User: How can a nanobody grip a surface where charged side chains sit among histidines, hydrophobic groups and loop backbone that can take hydrogen bonds? That is the problem at this site on a cupin type-2 domain-containing protein from Actinomycetes.

The target is: MSPIDLFDRAVHLLPDGTVESGERRMATDGGGWQLAVFHVDSDADVHAEHWEMHPASDEAVCCLRGSLRLYLRPDIAGAPETTVHLTAGTAFLVPRRRWHRFELDEPSDIMSIGLRGGTRQEPV

The starting nanobody is: EVQLVESGGGLVQAGGSLRLSCVASGINVEDRMLAWYRQPPGNERDWVATISPDWTLYADSVKGRFTVSRDNAKNTLYLQMNSLEPEDTATYYCWDSDYKIWGQGTLVTVSS

The two are predicted to dock like this:
Amino acid sequence: MSPIDLFDRAVHLLPDGTVESGERRMATDGGGWQLAVFHVDSDADVHAEHWEMHPASDEAVCCLRGSLRLYLRPDIAGAPETTVHLTAGTAFLVPRRRWHRFELDEPSDIMSIGLRGGTRQEPV
Amino acid sequence: EVQLVESGGGLVQAGGSLRLSCVASGINVEDRMLAWYRQPPGNERDWVATISPDWTLYADSVKGRFTVSRDNAKNTLYLQMNSLEPEDTATYYCWDSDYKIWGQGTLVTVSS
Repeated sequence: MSPIDLFDRAVHLLPDGTVESGERRMATDGGGWQLAVFHVDSDADVHAEHWEMHPASDEAVCCLRGSLRLYLRPDIAGAPETTVHLTAGTAFLVPRRRWHRFELDEPSDIMSIGLRGGTRQEPV
Repeated sequence: EVQLVESGGGLVQAGGSLRLSCVASGINVEDRMLAWYRQPPGNERDWVATISPDWTLYADSVKGRFTVSRDNAKNTLYLQMNSLEPEDTATYYCWDSDYKIWGQGTLVTVSS
């Protein structure tokens, strides 16, 4: 049994405790929690011109290498955005239903853990 | 291995139309969120349009002129571009959200 290449496959954590490798599904439901790892070089790679929202779960966003900024859109019109700076070895827990987006400071490796069902996007 | 290959670019006069294709392998286009971006000469990549199973989104600069669609049988994403303007001149790329993979691009030149 060979190790899983995380830049090629996702890890799926199923409700019955089964853990398996599979295709990445970032915008549609794969039936369970998904751990996915990305190498990203530019703002376009992270689709930075869009807010994204996951209604099914909180999401852990982890920086494994590099540096990036995570923005949370305010719940109340006129309130300021929240900016979270992530560097290697740090993570932020994005609450479900919170609209968020990313911009990179430099090429980075990012890990995402969450349930992807019902994911929506809006242009900035 | 996931690959995206764009084609259909070329030279077209302002006011003309062009359809771009993005053929996917290693993934099915049917159930995925895919996008078109473009990179004008000497500039950054700009988002153009996104297609998901349930919705589509367009950048304001192309809304009403461009239409994104897919043909599941051919595993192909399309961008229909109408009423082309010189400002639409760029290399056009398709992008897959699941793997964050780009194609190699296809050049569109719009002459006045």

Expert: It has to cover nonpolar surface while leaving buried polar groups with partners. Each mutant is compared with the baseline, the best design so far, and numbering runs sequentially along each chain, without an antibody scheme. All structures and outcomes here are computed predictions, not measurements.

User: The binder's Lys100, in CDR3, rests against target Phe38. What happens to binding in the K100R mutant?

Expert: It is predicted to stay put, so the baseline keeps lysine. Arg100 still meets target Phe38 and adds a hydrogen bond to the backbone of Asp45, while binder Asp31 gains a salt bridge with target Arg25. These extra contacts bring no evident benefit.

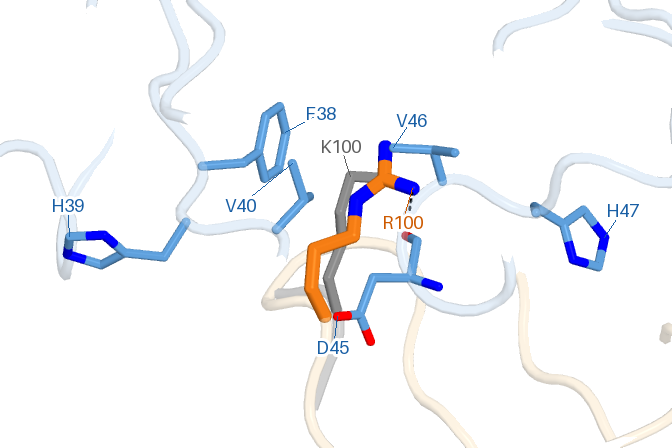
K100R is shown with the old side chain gray, the new one orange and target residues, including Phe38 and Asp45, blue. Here and below, any dashes link polar atoms that lie close in one sampled model; the description keeps to bonds found in a majority of the models.

User: Binder Thr50, in CDR2, grazes target His47 and His50. Asp98, in CDR3, lies against target Arg24 and Arg25 and hydrogen-bonds to the Met26 backbone. Does T50V/D98G help or hurt?

Expert: It hurts badly in the prediction, leaving no reliable binding pose. Glycine removes a side chain and may loosen CDR3, while valine removes a hydroxyl, but the two effects cannot be separated.

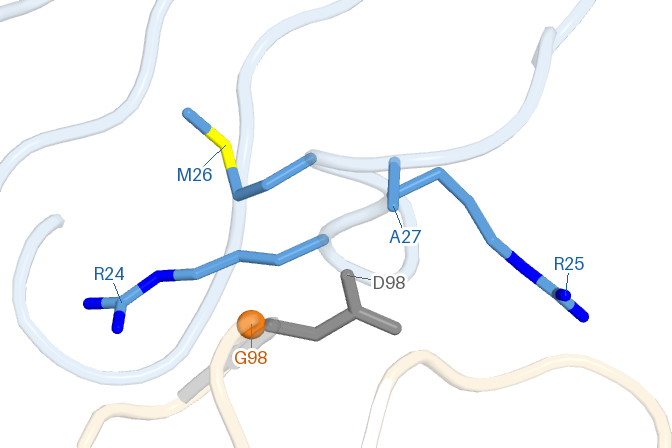
D98G is overlaid on the baseline pose beside target Arg24, Arg25 and Met26.

User: Leu57, in the binder's CDR2, sits against target Gln121 and Pro123. Does L57V represent an improvement in binding?

Expert: No, a large predicted regression, with no trustworthy placement of the binder. Valine is also hydrophobic, but it is shorter and branches nearer the backbone, so it may fail to reach this target strand.

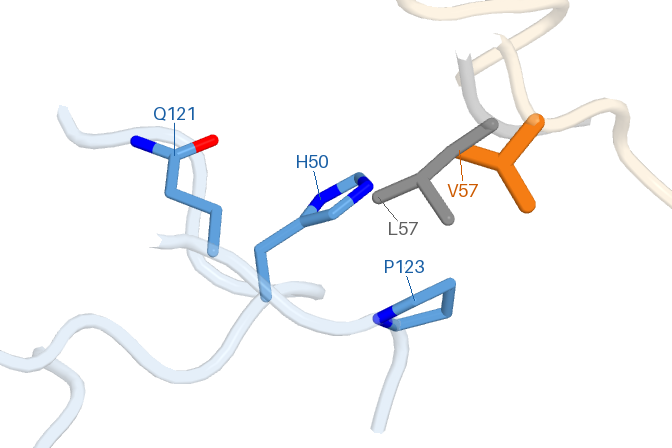
L57V appears with target His50, Gln121 and Pro123.

User: Binder Tyr99, in CDR3, lies along target Arg24 and hydrogen-bonds to its backbone. Can you tell me whether Y99M improves or worsens binding?

Expert: It worsens predicted binding. Met99 still touches target Arg24 and bonds to it through its own backbone, but the side-chain hydrogen bond is gone, and binder Arg32 loses its packing against target Arg25. Methionine probably replaces only part of what the ring and hydroxyl supply.

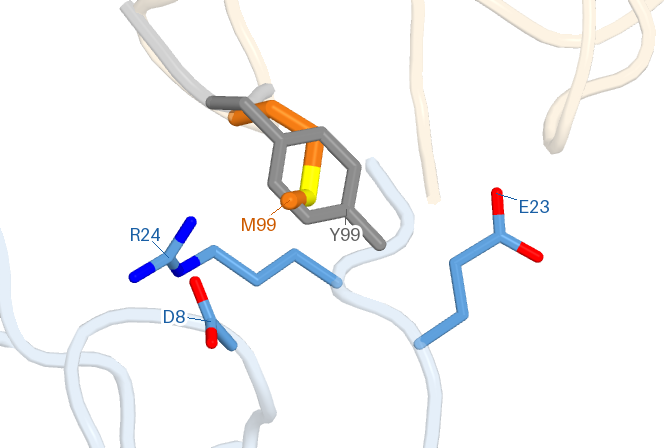
Y99M is drawn near target Asp8, Glu23 and Arg24.

User: In the binder's CDR1, Arg32 forms a salt bridge with target Glu23, bonds to the Arg24 backbone and touches the like-charged Arg25. What happens to binding with R32P?

Expert: It is expected to fall sharply, and no convincing complex emerges. Proline can supply neither the charge nor the side-chain hydrogen bond, and its ring may also distort the loop.

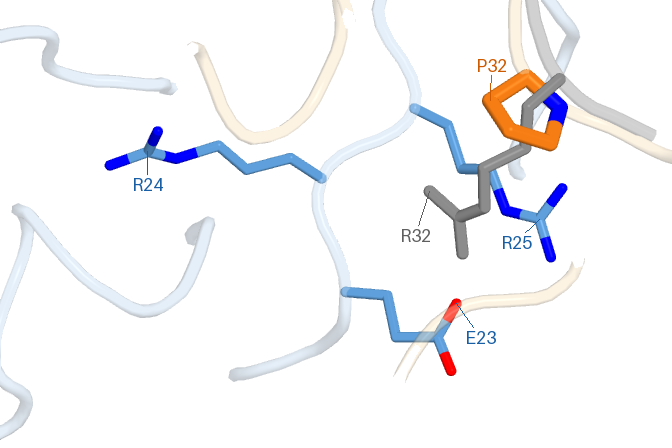
R32P is overlaid on the baseline pose beside target Glu23, Arg24 and Arg25.

User: Returning to binder Tyr99 and its hold on target Arg24, does Y99D help or hurt?

Expert: It hurts predicted binding severely, and the pose becomes uncertain. A negative charge might seem suited to a neighboring arginine, but aspartate lacks tyrosine's reach, broad face and donor hydroxyl, which probably matter more here.

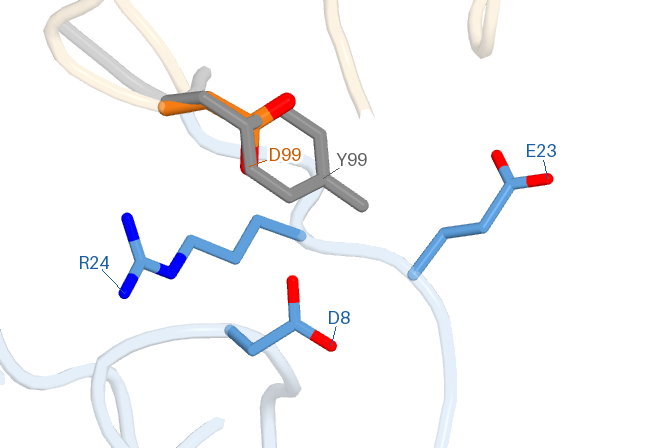
Y99D is overlaid on the baseline pose near target Asp8, Glu23 and Arg24.

User: In CDR3, binder Trp95 contacts target His47, and binder Lys100 contacts target Phe38. Is W95S/K100V an improvement?

Expert: No, the computed result is a major regression without a dependable pose. Both side chains shrink, which plausibly strips away packing surface, though neither substitution can be blamed alone.

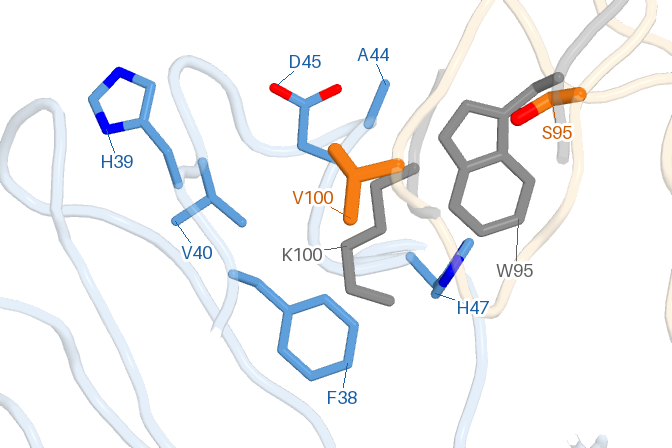
W95S/K100V is shown with target Phe38, Asp45 and His47.

User: Binder Ser97, in CDR3, only brushes target Met26 and Ala27. Does S97H improve or worsen binding?

Expert: Neither; it looks neutral in the prediction, and the starting design remains the baseline. His97 reaches target Met26 and His47 and hydrogen-bonds to His47 and Glu52. Meanwhile, binder Tyr37 loses its own bond to target His47, so gains and losses may cancel.

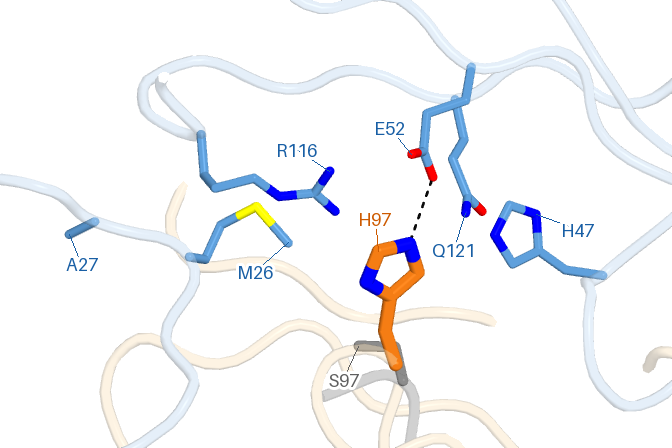
S97H appears among target Met26, His47 and Glu52.

User: Binder Asp98 lies against target Arg24 and Arg25 and bonds to the Met26 backbone. What happens to binding with D98L?

Expert: It is predicted to go up, and this mutant becomes the baseline. Leu98 nestles against target Arg24, Arg25 and Met26, and its backbone hydrogen-bonds to Arg24. Elsewhere, binder Trp47 gains contact with target His47, binder Trp55 bonds to the target Thr119 backbone, and binder Arg32 no longer crowds target Arg25. Arginine has a hydrocarbon stem beneath its charged tip, and those stems, together with methionine, probably suit a nonpolar partner.

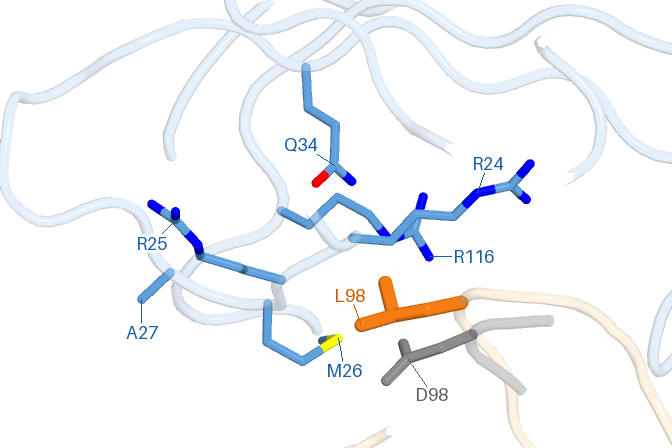
D98L is drawn beside target Arg24, Arg25 and Met26.

User: With binder Leu98 now against that target loop from Arg24 to Met26, does L98Y help or hurt?

Expert: It hurts greatly, according to the prediction, and the binder finds no reliable position. Tyrosine's long, rigid side chain may not fit where leucine does.

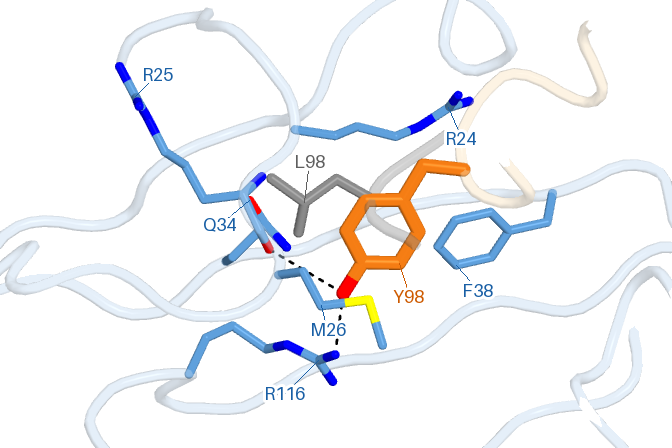
L98Y is shown with target Arg24, Arg25, Met26 and Gln34.

User: Binder Asp31, in CDR1, makes only glancing contact with target Met26. Does D31Y represent an improvement?

Expert: No, a large regression in predicted binding. Tyr31 also scarcely meets target Met26, so the contacts do not explain the loss.

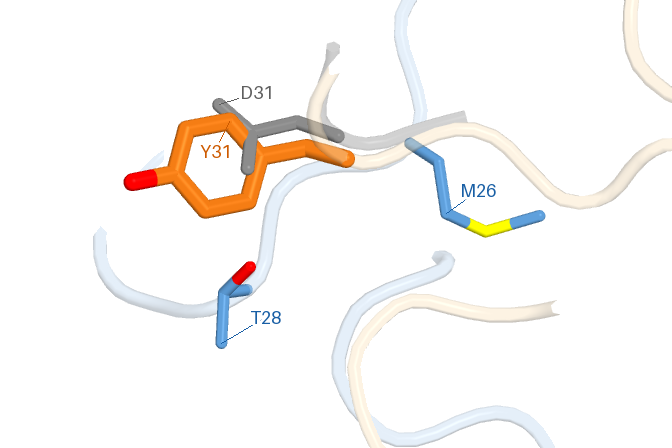
D31Y appears near target Met26 and Thr28.

User: In this baseline, binder Arg32 bonds to the target's Arg24 backbone, while binder Leu98 lies along target Arg24 to Met26. Can you tell me whether R32F/L98F improves or worsens binding?

Expert: It greatly worsens modelled binding, with no credible pose. Phenylalanine cannot make arginine's hydrogen bond, and a ring at binder position 98 may fit poorly, as suspected for tyrosine. Either or both could be responsible.

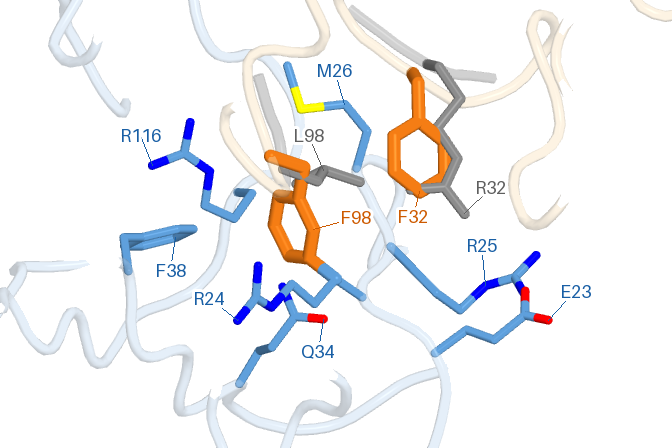
R32F/L98F is drawn with target Glu23, Arg24, Arg25 and Met26.

User: Binder Tyr99 still covers target Arg24 and bonds to its backbone. What happens to binding in the Y99N mutant?

Expert: It is predicted to drop steeply. Asn99 makes a hydrogen bond to target Arg24 but loses the packing against it. A polar contact alone apparently cannot replace tyrosine, which fits the milder loss with methionine, where packing survives.

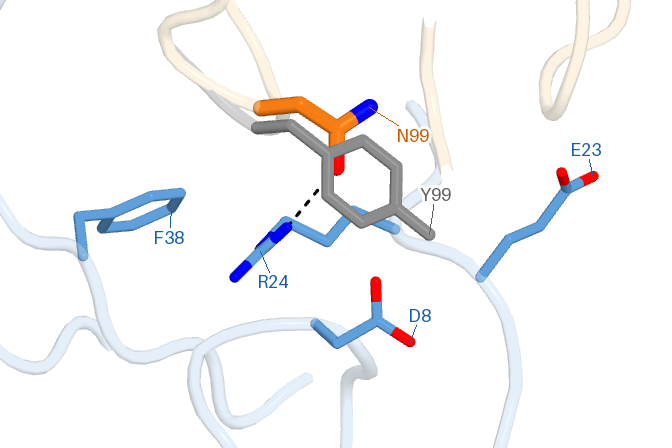
Y99N is shown near target Glu23, Arg24 and Phe38.

User: Binder Met33, in CDR1, touches target Met26 and Gln121, and binder Lys100 touches target Phe38. Does M33F/K100I help or hurt?

Expert: Neither, as computed, so the pair is not carried forward. Phe33 meets target Met26 and Thr119, and Ile100 spreads across target Phe38, Val40 and Asp45. However, binder Arg32 and Trp55 lose their hydrogen bonds to the target backbone, which may offset the added packing.

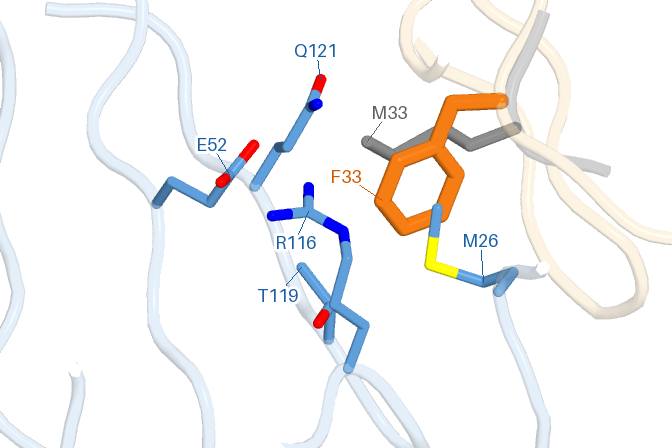
M33F appears with target Met26, Thr119 and Gln121.

User: Binder Leu98 and Tyr99 both contact and hydrogen-bond to target Arg24, with the leucine also reaching Arg25 and Met26. Is L98F/Y99F an improvement?

Expert: No, it is a severe predicted regression, and no pose can be trusted. Every mutant with a ring at binder position 98 has fared badly, suggesting a shape limit, although losing the Tyr99 hydroxyl could contribute here.

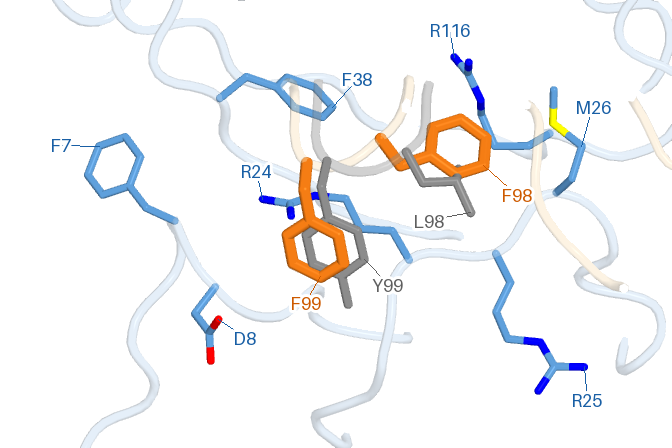
L98F/Y99F is drawn beside target Arg24, Arg25, Met26 and Phe38.

User: Binder Ser97 now just skims target Met26 and Phe38. Does S97Y improve or worsen binding?

Expert: It improves predicted binding and joins D98L in the baseline. Tyr97 presses against target Met26, His47 and Glu52 and hydrogen-bonds to Glu52 and Arg116, although binder Tyr37 and Trp47 lose their packing with target His47. The ring probably fills space that serine leaves empty while carrying a hydroxyl to both charged partners. Histidine, which looks neutral on the earlier baseline, bonds to Glu52 but not Arg116, so reach may matter.

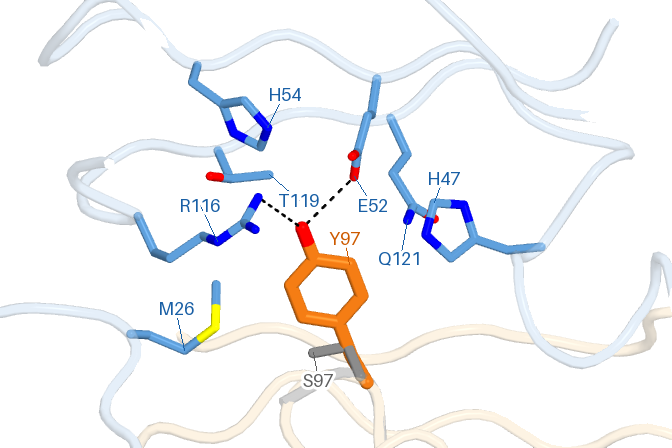
S97Y is shown among target Met26, His47, Glu52 and Arg116.

User: Binder Asn28, in CDR1, has no steady target contact, and binder Thr50 only grazes target Gln121. What happens to binding with N28T/T50S?

Expert: It is expected to go up, and both substitutions enter the baseline. Thr28 lightly touches target Glu23, and Ser50 skims target His47 and Gln121. In the binder's framework, Tyr37 now rests against target Ala44 and His47, and Trp47 regains target His47. The benefit may come indirectly from better seating of the framework, but neither substitution can take the credit alone.

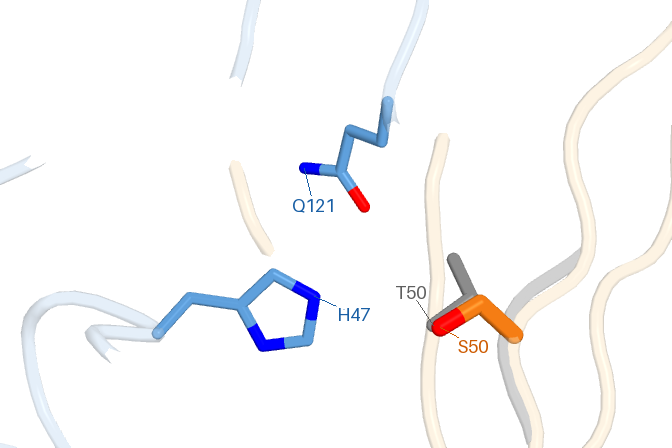
T50S appears beside target His47 and Gln121.

User: Binder Met33 now contacts target Met26, Thr119 and Gln121. Does M33L help or hurt?

Expert: Neither, by the prediction, so methionine stays. Leu33 keeps target Met26 and Gln121 but loses Thr119, and binder Trp95 loses contact with target Asp45. Leucine seems to preserve enough of the hydrophobic packing.

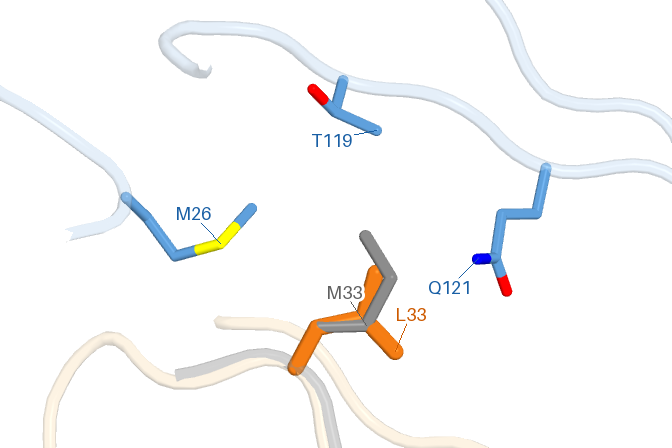
M33L is drawn with target Met26, Thr119 and Gln121.

User: Which design is best overall, and what does this target want from a binder?

Expert: The best carries N28T/T50S/S97Y/D98L. It is predicted to bind far better than the start, with a confidently modelled interface.

Its sequence is: EVQLVESGGGLVQAGGSLRLSCVASGITVEDRMLAWYRQPPGNERDWVASISPDWTLYADSVKGRFTVSRDNAKNTLYLQMNSLEPEDTATYYCWDYLYKIWGQGTLVTVSS

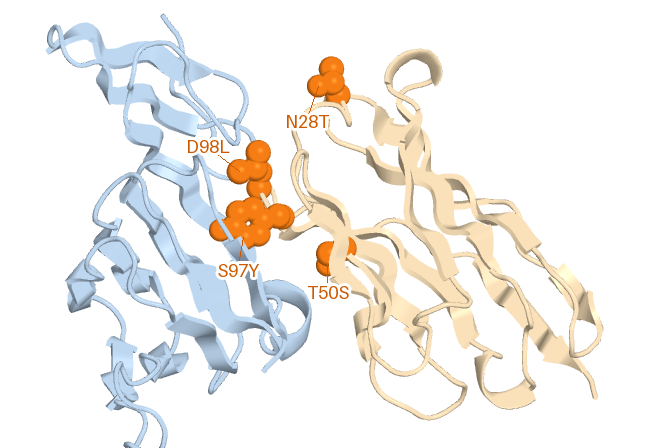
The whole final complex shows the target in pale blue and the binder in pale orange, with side chains that differ from the start as orange spheres.

The predictions favor three neighboring CDR3 residues with distinct jobs. Position 97 suits tyrosine, which covers target Met26 and reaches Glu52 and Arg116 with its hydroxyl. Position 98 suits the medium-sized, nonpolar leucine, despite the target arginines beside it. Position 99 suits tyrosine, which combines packing against target Arg24 with a hydrogen bond to its backbone.

Around these, the predictions favor keeping binder Arg32 for target Glu23 and the Arg24 backbone, and binder Leu57 for target Gln121 and Pro123. The binder's aromatic Tyr37, Trp47, Trp55, Trp95 and Trp102 supply much of the remaining contact, though none is varied alone. Binder Thr28 and Ser50 are favored as a pair. There is more freedom at binder position 33, which accepts leucine, and at 100, which accepts arginine, while phenylalanine and isoleucine are tolerated there together.

The changes to avoid in the binder are rings at 98, nonaromatic replacements at 99, proline at 32, valine at 57 and tyrosine at 31, along with the pairs T50V/D98G and W95S/K100V. In these predictions, an opposite charge or an extra hydrogen bond is no guarantee of a gain, and the side chain's shape and reach appear to count at least as much.